The target was a bacterial RidA family protein.

Target sequence: MPNGQVPESFADQCHAVWRNILAILNAAGMPPTNIVKLTTFLTDREQATLNGEIRREYLVDHQPAITVMVAQTLTAPWLLEIEAIAMA

Starting antibody Fv, numbered sequentially along each chain: VH: QVQLVQSGAEVKKPGASVKVSCKGSGYTFNRNFIHWVRQAPGQRLEWIGEILPQSRYKYYNQKFKGRVTLTVDISASTAYMELSSLRSEDTAVYYCARLTLSIGYSGFLDVWGQGTLVTVSS VL: DVVMTQSPLSLPVTPGEPASISCRSSQSLPNSNGNSYLNWYLQKPGQSPQLLIYGASNRASGVPDRFSGSGSGTDFTLKISRVEAEDVGVYYCMQVFQGPLTFGQGTKVEIK

Computed backbone of the complex, before any changes:
């Protein structure tokens, strides 16, 4: 299947991306509050509300600089990509 | 050194609620998911849900939706699972477990609590 | 839900002999960077489960090299090259791809 390595729903993919960001931060000894910038690429603008809700679940009260835009991802089954910049 | 220590065994009547605690030590409690898993006598392990202490994120197995609540007290490094409207089939050993995240992977439950027997009988 | 099916469900073994446990998932479990979303646990008598293998093939810290995991897609295998008395217990596979997370039925390994 084209998305055999990628979860099918947007929500599942979004959570998988956040788990990976957390794994990277943990490996670097950084809490999520060290994130200063997030850039999010969505394939469908109608997912913006859910994207924001899930982001707030992980960040709670932390408010980094955020950019969200609509674009195509490099791998067809991916519905989003998130890039983070963190500083200790 | 890393430990999850759970509250003691409970005996409950049908219709009651139970709240099991899981205290973590030896690691940064708020950065790791805590999962809850149960095992009825002679049955397979059954996943109940997960909570990330540093966030608002919780996810419940839909089988338990409406009856289970996962919470944390970060200052006490303790996670809680509350199961309401107990039935006899809820008799099981309830485990908490810490998930260690792995880059490019969803992770693995590497540290488990000792288990809490909850017996539901009339 | 992803259904995990183990075989055999009971596996009596003579000490020193190999053992092999099969786990099949009802859906393909993705292979990301060589790590399928499949973990293996051992529950020794009277104990909590303990992690043996993660990502289908990676041994957890402190797990002897007589344990190995393999497989991809829907078919996974745990092998014990030479069973020791301390290896008795129930072995579970667990998929970690899609919620609800699910376990196989368990394979009880015991000394005959």
């Amino acid at each position: 299947m084209p998305n055999g390595q990628v979860p099918e729903s947007f929500a599942d993919q979004c959570h998988a991306v956040w788990r990976n960001i957390l794994a990277i931060l943990n490996a670097a000894g950084m809490p999520p509050t060290n994130i200063v910038k997030l850039t999010t690429f969505l394939t469908d603008r109608e997912q913006a509300t859910l994207n924001g809700e899930i982001r707030r679940e992980y960040l709670v009260d932390h408010q980094p600089a955020i950019t969200v835009m609509v674009a195509q991802t490099l791998t067809a089954p991916w519905l989003l990509e998130i890039e983070a910049i963190a500083m200790a | 050194q890393v430990q999850l220590v759970q509250s003691g065994a409970e005996v409950k009547k049908p219709g009651a609620s139970v709240k099991v605690s899981c205290k973590g030590s030896g690691y940064t409690f708020n950065r790791n998911f805590i999962h809850w898993v149960r095992q009825a006598p002679g049955q397979r392990l059954e996943w109940i849900g997960e909570i990330l202490p540093q966030s608002r994120y919780k996810y419940y197995n839909q089988k338990f939706k409406g009856r289970v609540t996962l919470t944390v007290d970060i200052s006490a490094s303790t996670a809680y699972m509350e199961l309401s409207s107990l039935r006899s089939e809820d008799t099981a050993v309830y485990y908490c477990a810490r998930l260690t995240l792995s880059i490019g992977y969803s992770g693995f439950l590497d540290v488990w609590g000792q288990g809490t027997l909850v017996t539901v009988s009339s | 839900d992803v259904v995990m099916t183990q075989s055999p469900l009971s596996l009596p073994v003579t000490p020193g002999e190999p053992a092999s446990i099969s786990c099949r998932s009802s859906q393909s479990l993705p292979n990301s960077n060589g790590n399928s979303y499949l973990n293996w646990y051992l529950q020794k008598p009277g104990q909590s489960p303990q992690l043996l293998i993660y990502g289908a093939s990676n041994r957890a810290s402190g797990v002897p090299d007589r344990f190995s995991g393999s497989g991809s897609g829907t078919d996974f295998t745990l092998k014990i090259s030479r069973v020791e008395a301390e290896d008795v217990g129930v072995y579970y596979c667990m998929q970690v791809f899609q919620g609800p997370l699910t376990f196989g039925q368990g394979t009880k390994v015991e000394i005959k």

All structures and outcomes here were predicted computationally, and none was tested by experiment.

## Mutant 1

The binder was altered by heavy-chain Arg31Phe/light-chain Gly99Phe, and its predicted grip on the target loosened. In the starting design, which served as the baseline, heavy-chain Arg31 lay against target Pro31, while light-chain Gly99 had no stable contact. The mutant could not be placed reliably on the target, so the contacts did not explain the loss.

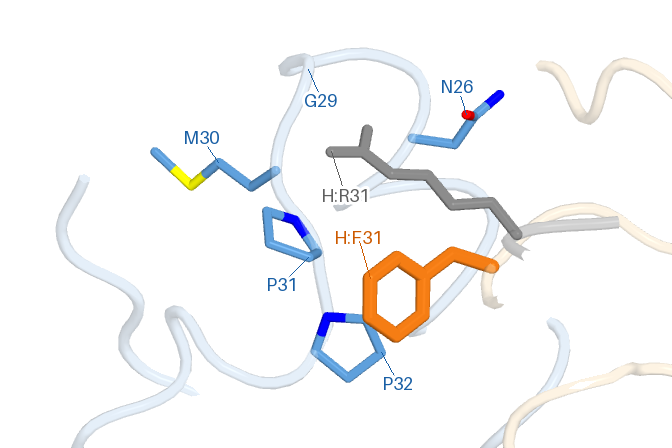
Heavy-chain Arg31Phe near target Asn26, Pro31 and Pro32, with the old side chain gray, the new one orange and target residues blue. These views use one predicted model apiece and draw its polar contacts as dashes; the text goes by what most predictions agree on, which may be fewer bonds.

## Mutant 2

With heavy-chain Ser102Ile/light-chain Gly99Phe, recognition of the target was predicted to deteriorate. Heavy-chain Ser102 had only grazed target Ala23, so both substitutions added hydrophobic bulk where there had been little contact. No dependable pose emerged to show where that bulk went, and the baseline stood.

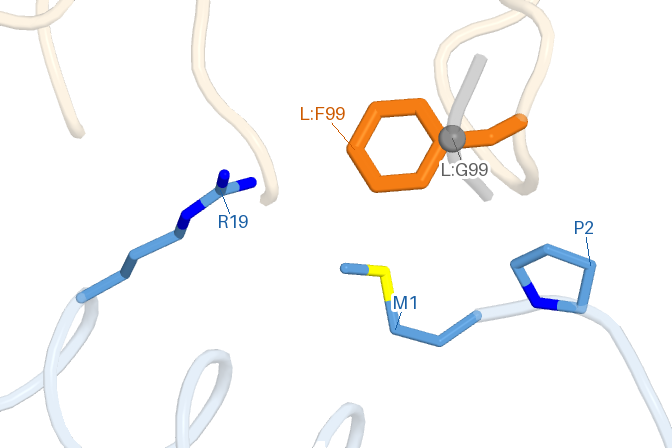
Light-chain Gly99Phe with target Met1, Pro2 and Arg19.

## Mutant 3

For heavy-chain Phe33Asp/Gln54Val/Arg56Val, the predicted outcome was a loss of affinity. Heavy-chain Phe33 had rested on target Arg19, and heavy-chain Gln54 on target Pro32. Heavy-chain Arg56 had made a backbone hydrogen bond with target Glu57, touched target Val60 and formed a salt bridge with target Asp61. The new pose was uncertain, but losing the aromatic ring or the charge pair could have been costly.

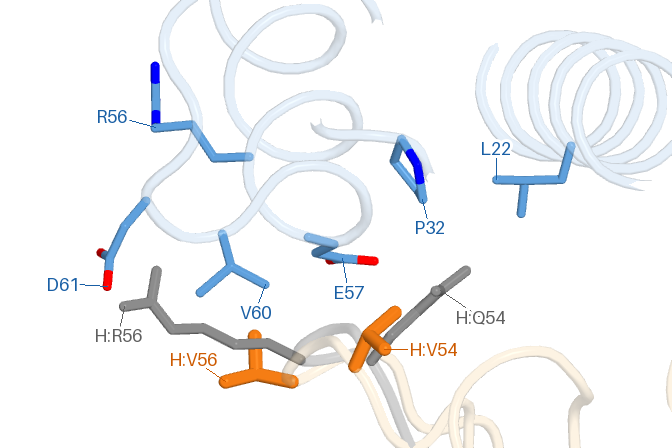
Heavy-chain Gln54Val/Arg56Val laid onto the baseline pose, near target Pro32, Glu57, Val60 and Asp61.

## Mutant 4

Heavy-chain Glu50His/Ser102Asp was a loss for predicted binding. Heavy-chain Glu50 had formed a salt bridge with target Arg19, which a mostly neutral histidine would replace poorly. The aspartate also brought a charge to a position beside nonpolar target Ala23. Without a reliable pose, either explanation remained an inference.

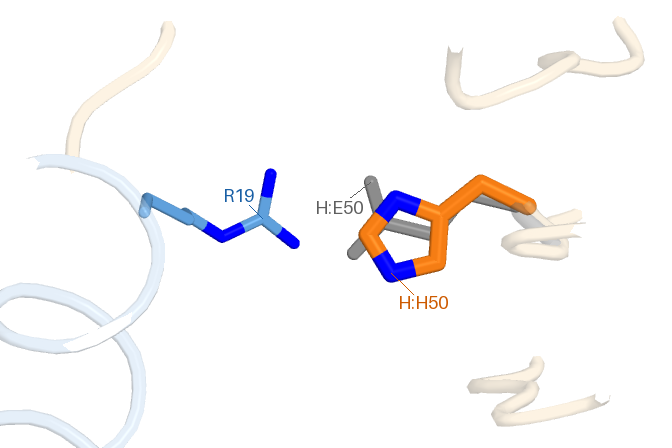
Heavy-chain Glu50His laid onto the baseline pose, beside target Arg19.

## Mutant 5

The binder bearing heavy-chain Arg31Tyr/Glu50Asp underperformed the baseline in the predictions. The original residues had met target Pro31 and Arg19, respectively, and the mutant found no convincing placement. Aspartate keeps the charge of glutamate but is one methylene shorter, so it may have reached the arginine less well, although the tyrosine could also have contributed.

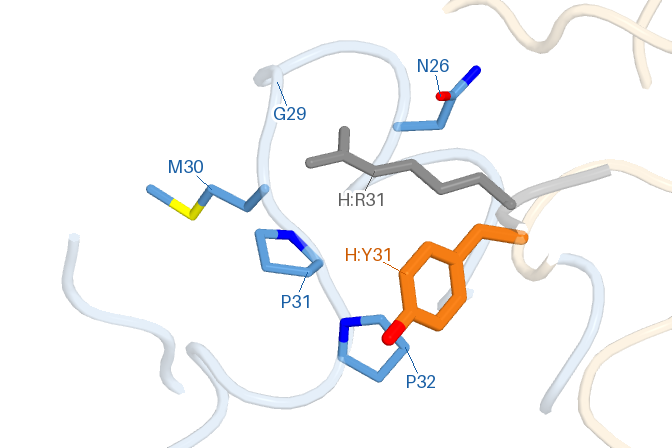
Heavy-chain Arg31Tyr near target Asn26, Pro31 and Pro32.

## Mutant 6

Introducing heavy-chain Ser106Gln/light-chain Pro30Lys weakened the binder's modelled hold. Heavy-chain Ser106 had brushed target Arg19, and light-chain Pro30 had sat against target Gly4 and Gln5 in the N-terminal loop. Both replacements were longer and more flexible, but the pose was too uncertain to say which mattered.

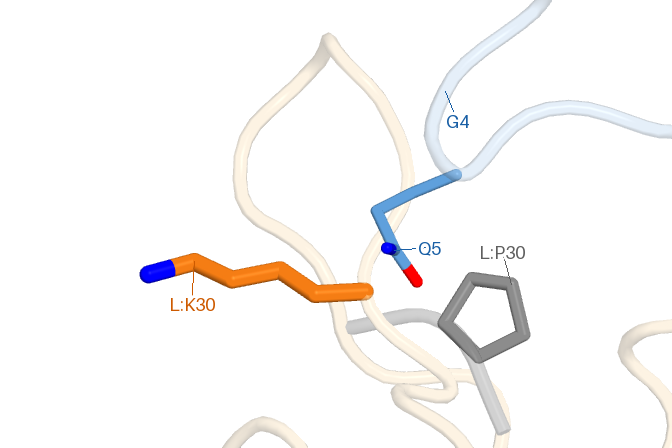
Light-chain Pro30Lys with target Gly4 and Gln5.

## Mutant 7

Once heavy-chain Ser55Met/Leu101Phe and light-chain Phe97Leu were made, recognition was expected to worsen. Heavy-chain Ser55 had hydrogen-bonded to the backbone of target Glu57 and leaned on target Tyr58. Heavy-chain Leu101 had fitted against target Arg19, Leu22 and Ala23, whereas light-chain Phe97 had no consistent partner. The mutant's placement was unresolved; the larger heavy-chain residues may have crowded the target's helices.

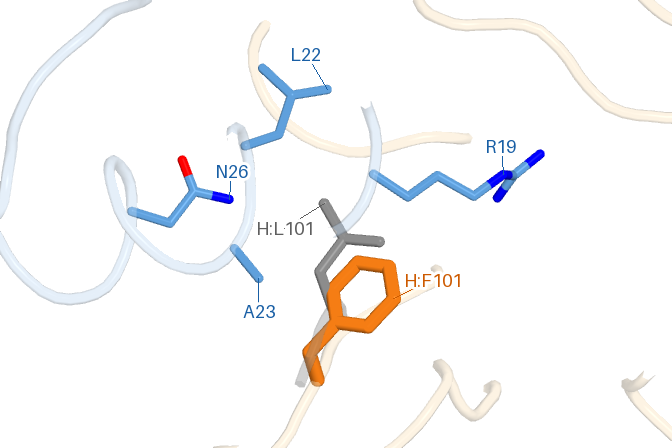
Heavy-chain Leu101Phe laid onto the baseline pose, with target Arg19, Leu22, Ala23 and Asn26.

## Mutant 8

For heavy-chain Arg31Tyr/Ser55Glu/Ser102Tyr, the prediction was lower affinity. The tyrosines replaced residues near target Pro31 and Ala23, and the glutamate put a longer, acidic side chain where serine had met the backbone of target Glu57. Crowding or charge repulsion was plausible, though no trustworthy pose showed either. The starting design remained the baseline.

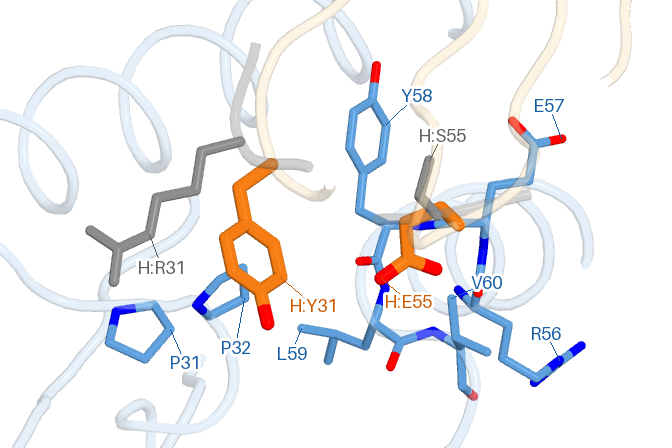
Heavy-chain Arg31Tyr/Ser55Glu laid onto the baseline pose, near target Pro31, Pro32, Glu57 and Tyr58.

## Mutant 9

Heavy-chain Gln54Gly/Ser102Ile with light-chain Gly99Phe was a gain for predicted binding and became the baseline. Heavy-chain Gln54 had pressed on target Pro32, whereas the glycine only skimmed target Tyr58 and Val60. Heavy-chain Ile102 grazed target Ala23 as the serine had, and light-chain Phe99 just reached target Arg19.

Elsewhere, heavy-chain Phe33 gained packing against target Leu22. Hydrogen bonds from heavy-chain Tyr57 to target Arg19 and from the heavy-chain Gly104 backbone to target Asn20 disappeared, as did the contact of light-chain Pro30 with target Gly4.

Only heavy-chain Gln54Gly separated this design from mutant 2, so in this background the glycine made the difference. Removing the side chain, or freeing the backbone, may have let CDR-H2 settle more comfortably.

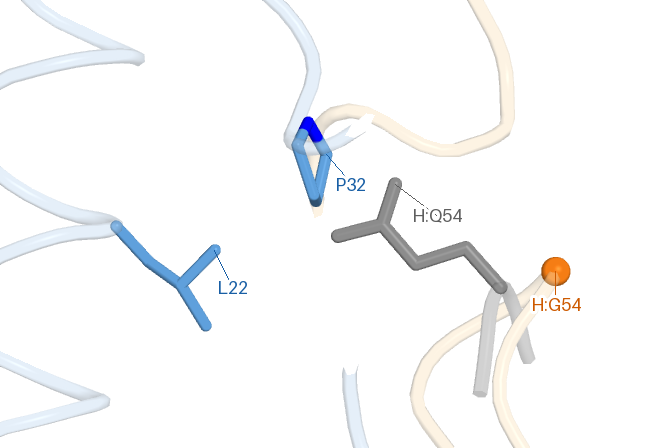
Heavy-chain Gln54Gly with target Leu22 and Pro32.

## Mutant 10

The binder carrying heavy-chain Thr28Arg/Phe33His fell short of the baseline in predicted binding. Heavy-chain Thr28 had been resting on target Pro31, but the arginine found no steady partner. Heavy-chain His33 only brushed target Arg19 and Leu22, where phenylalanine had packed. The backbone hydrogen bond from heavy-chain Gly104 to target Asn20 returned, apparently without making up for the lost packing.

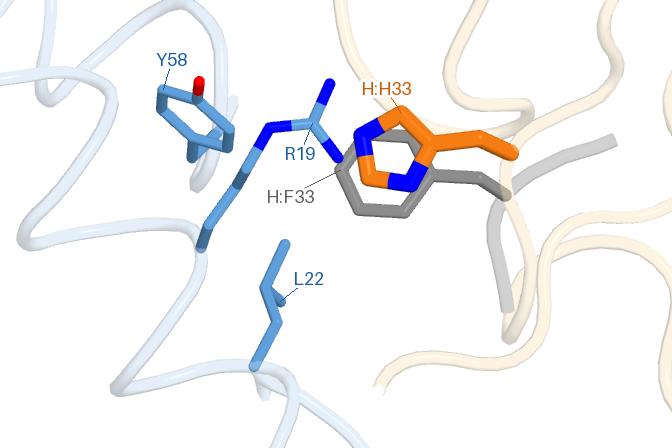
Heavy-chain Phe33His with target Arg19, Leu22 and Tyr58.

## Mutant 11

The binder was changed by heavy-chain Arg31Phe/Ile103Leu, and its computed grip tightened. In the baseline, heavy-chain Arg31 had hydrogen-bonded to the backbone of target Asn26 and lain against target Gly29 and Pro31. Phenylalanine instead met target Pro32, a sensible pairing because aromatic rings sit well on proline. Heavy-chain Leu103 kept the isoleucine's contact with target Ile24 but traded target Ala23 and Ala27 for Asn20. The contributions could not be separated, and both substitutions were carried forward.

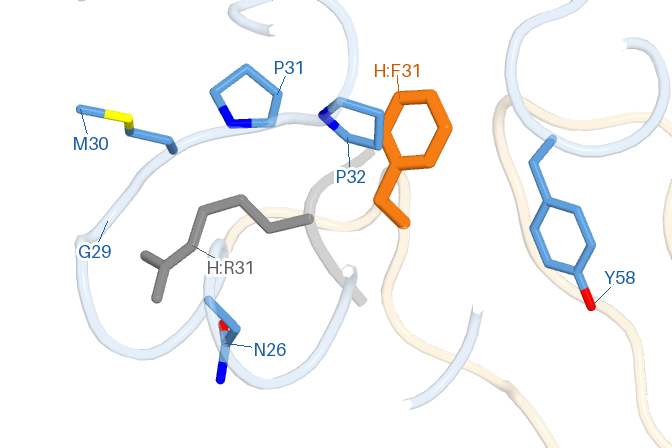
Heavy-chain Arg31Phe with target Asn26, Gly29, Pro31 and Pro32.

## Mutant 12

With heavy-chain Tyr57Glu/Tyr105Ser and light-chain Tyr37Leu, recognition was predicted to deteriorate sharply. Of these tyrosines, only heavy-chain Tyr57 had made steady contact, against target His15 and Tyr58. Exchanging its broad ring for a carboxylate was the likeliest cause, but no reliable pose emerged, and the other tyrosines may have supported their loops.

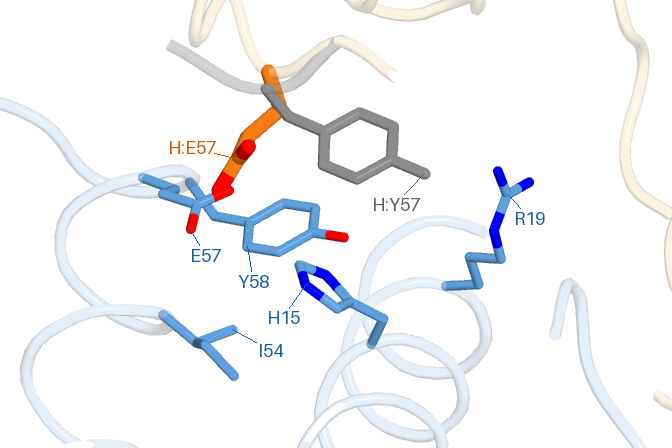
Heavy-chain Tyr57Glu laid onto the baseline pose, near target His15, Arg19 and Tyr58.

## Mutant 13

For heavy-chain Leu103Ile/light-chain Pro30Asn, the predicted outcome was a gain of affinity, making this the baseline. The restored isoleucine left target Asn20 and again covered target Ala23, Ile24 and Ala27, suggesting that its branching suited this nonpolar helix face. Light-chain position 30 had no stable contact before or after, though light-chain Phe99 now packed against target Met1. An indirect contribution from the asparagine could not be excluded.

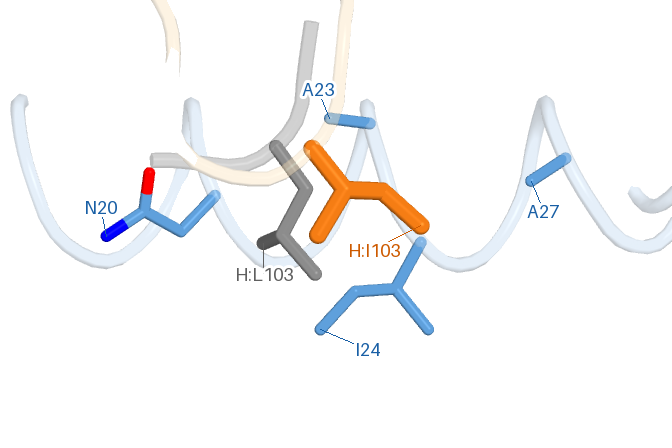
Heavy-chain Leu103Ile with target Asn20, Ala23, Ile24 and Ala27.

## Mutant 14

Heavy-chain Ser55Phe/Ile103Val/Tyr105Trp was a large loss for predicted binding. Phenylalanine may have been too big for the serine's place against target Tyr58, while valine offered less surface to target Ala23, Ile24 and Ala27. Heavy-chain Tyr105 had made no lasting contact. The mutant could not be positioned with confidence, so these readings stayed tentative.

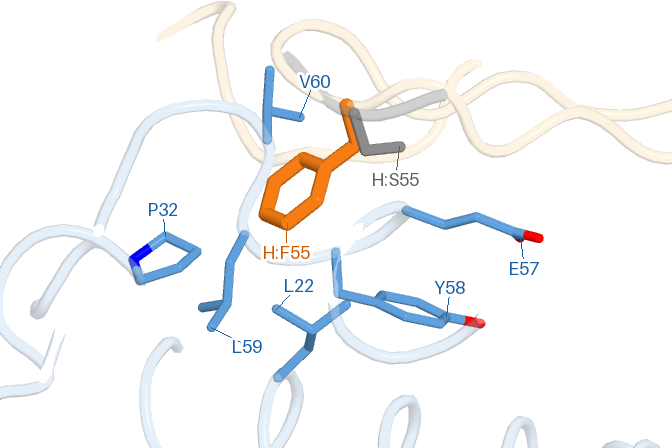
Heavy-chain Ser55Phe near target Glu57, Tyr58 and Val60.

## Mutant 15

The binder bearing heavy-chain Phe31Trp/Ile103Ala was predicted to underperform the baseline by a wide margin. Tryptophan kept the contact with target Pro32 and added target Pro31. Alanine, however, lost target Ala27 and scarcely reached target Ala23 and Ile24. Uncovering that helix face seemed the more probable cause, although the tryptophan was not tested alone.

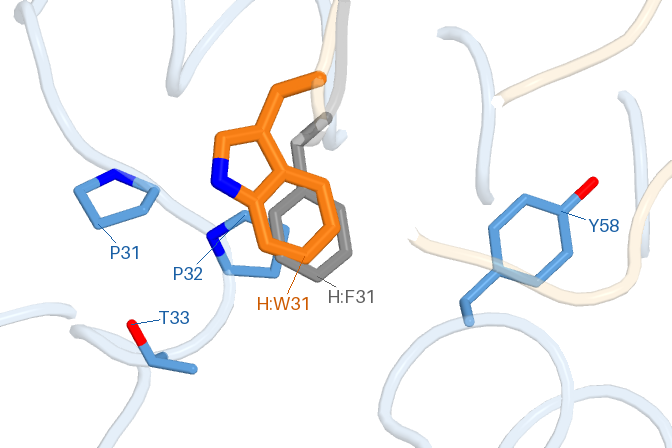
Heavy-chain Phe31Trp with target Pro31, Pro32, Thr33 and Tyr58.

## Mutant 16

Introducing heavy-chain Glu50Met/light-chain Val96Asp greatly loosened the binder's predicted grip. Uncharged methionine could not keep the salt bridge to target Arg19, and aspartate put a charge where valine had lightly touched target Pro2. No credible pose resulted, and either substitution could have contributed.

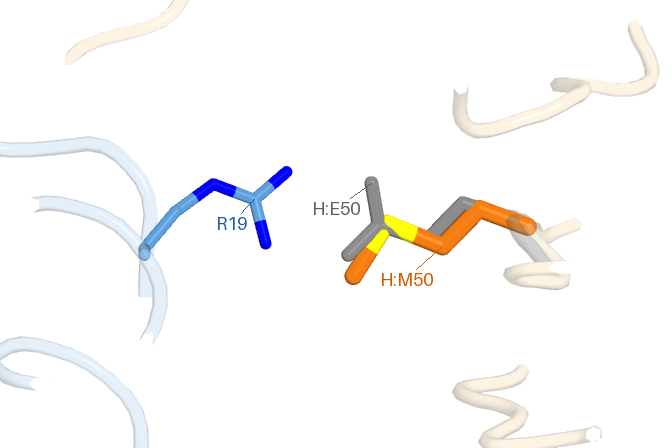
Heavy-chain Glu50Met laid onto the baseline pose, beside target Arg19.

## What the predictions favored

Mutant 13 was the best design, with predicted binding far better than the start and an interface modelled with moderate confidence. It carried heavy-chain Arg31Phe/Gln54Gly/Ser102Ile and light-chain Pro30Asn/Gly99Phe.

Final sequence: VH: QVQLVQSGAEVKKPGASVKVSCKGSGYTFNFNFIHWVRQAPGQRLEWIGEILPGSRYKYYNQKFKGRVTLTVDISASTAYMELSSLRSEDTAVYYCARLTLIIGYSGFLDVWGQGTLVTVSS VL: DVVMTQSPLSLPVTPGEPASISCRSSQSLNNSNGNSYLNWYLQKPGQSPQLLIYGASNRASGVPDRFSGSGSGTDFTLKISRVEAEDVGVYYCMQVFQFPLTFGQGTKVEIK

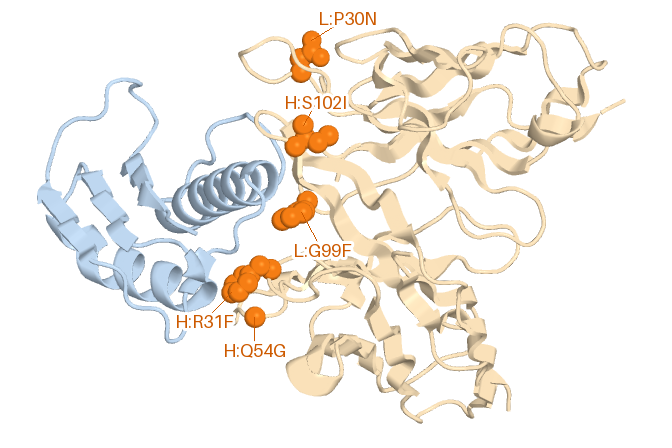
The whole final complex, with the target pale blue, the binder pale orange and side chains that differ from the start as orange spheres.

The predictions favored nonpolar cover along the target helix from Arg19 to Ala27, with an acidic partner for the arginine. Heavy-chain Glu50 supplied that salt bridge. Heavy-chain Phe33 covered target Arg19 and Leu22, heavy-chain Leu101 met target Leu22 and Ala23, and heavy-chain Ile103 spanned target Ala23, Ile24 and Ala27. Just beyond, the ring of heavy-chain Phe31 sat on target Pro32.

Around target Tyr58, the preference was for small residues at heavy-chain 54 and 55, flanked by Leu52 and by Tyr57, which also reached target His15. Glycine at heavy-chain 54 had the most direct support of any retained substitution. Heavy-chain Arg56 held target Glu57 through packing and a backbone hydrogen bond, although its charge lay close to that of target Arg56. Light-chain Asn31 and the aromatic Tyr37, Phe97 and Phe99 lined the target's N-terminal loop from Met1 to Gln5.

In the heavy chain, the predictions disfavored replacing Glu50, even with aspartate, enlarging Ser55 or Leu101, shrinking Ile103, and exchanging Phe33 or Tyr57 for more polar residues. Each warning came from combined substitutions, and context mattered: heavy-chain Arg31Phe and light-chain Gly99Phe lowered predicted binding when made together in the starting design, yet both belonged to the best one.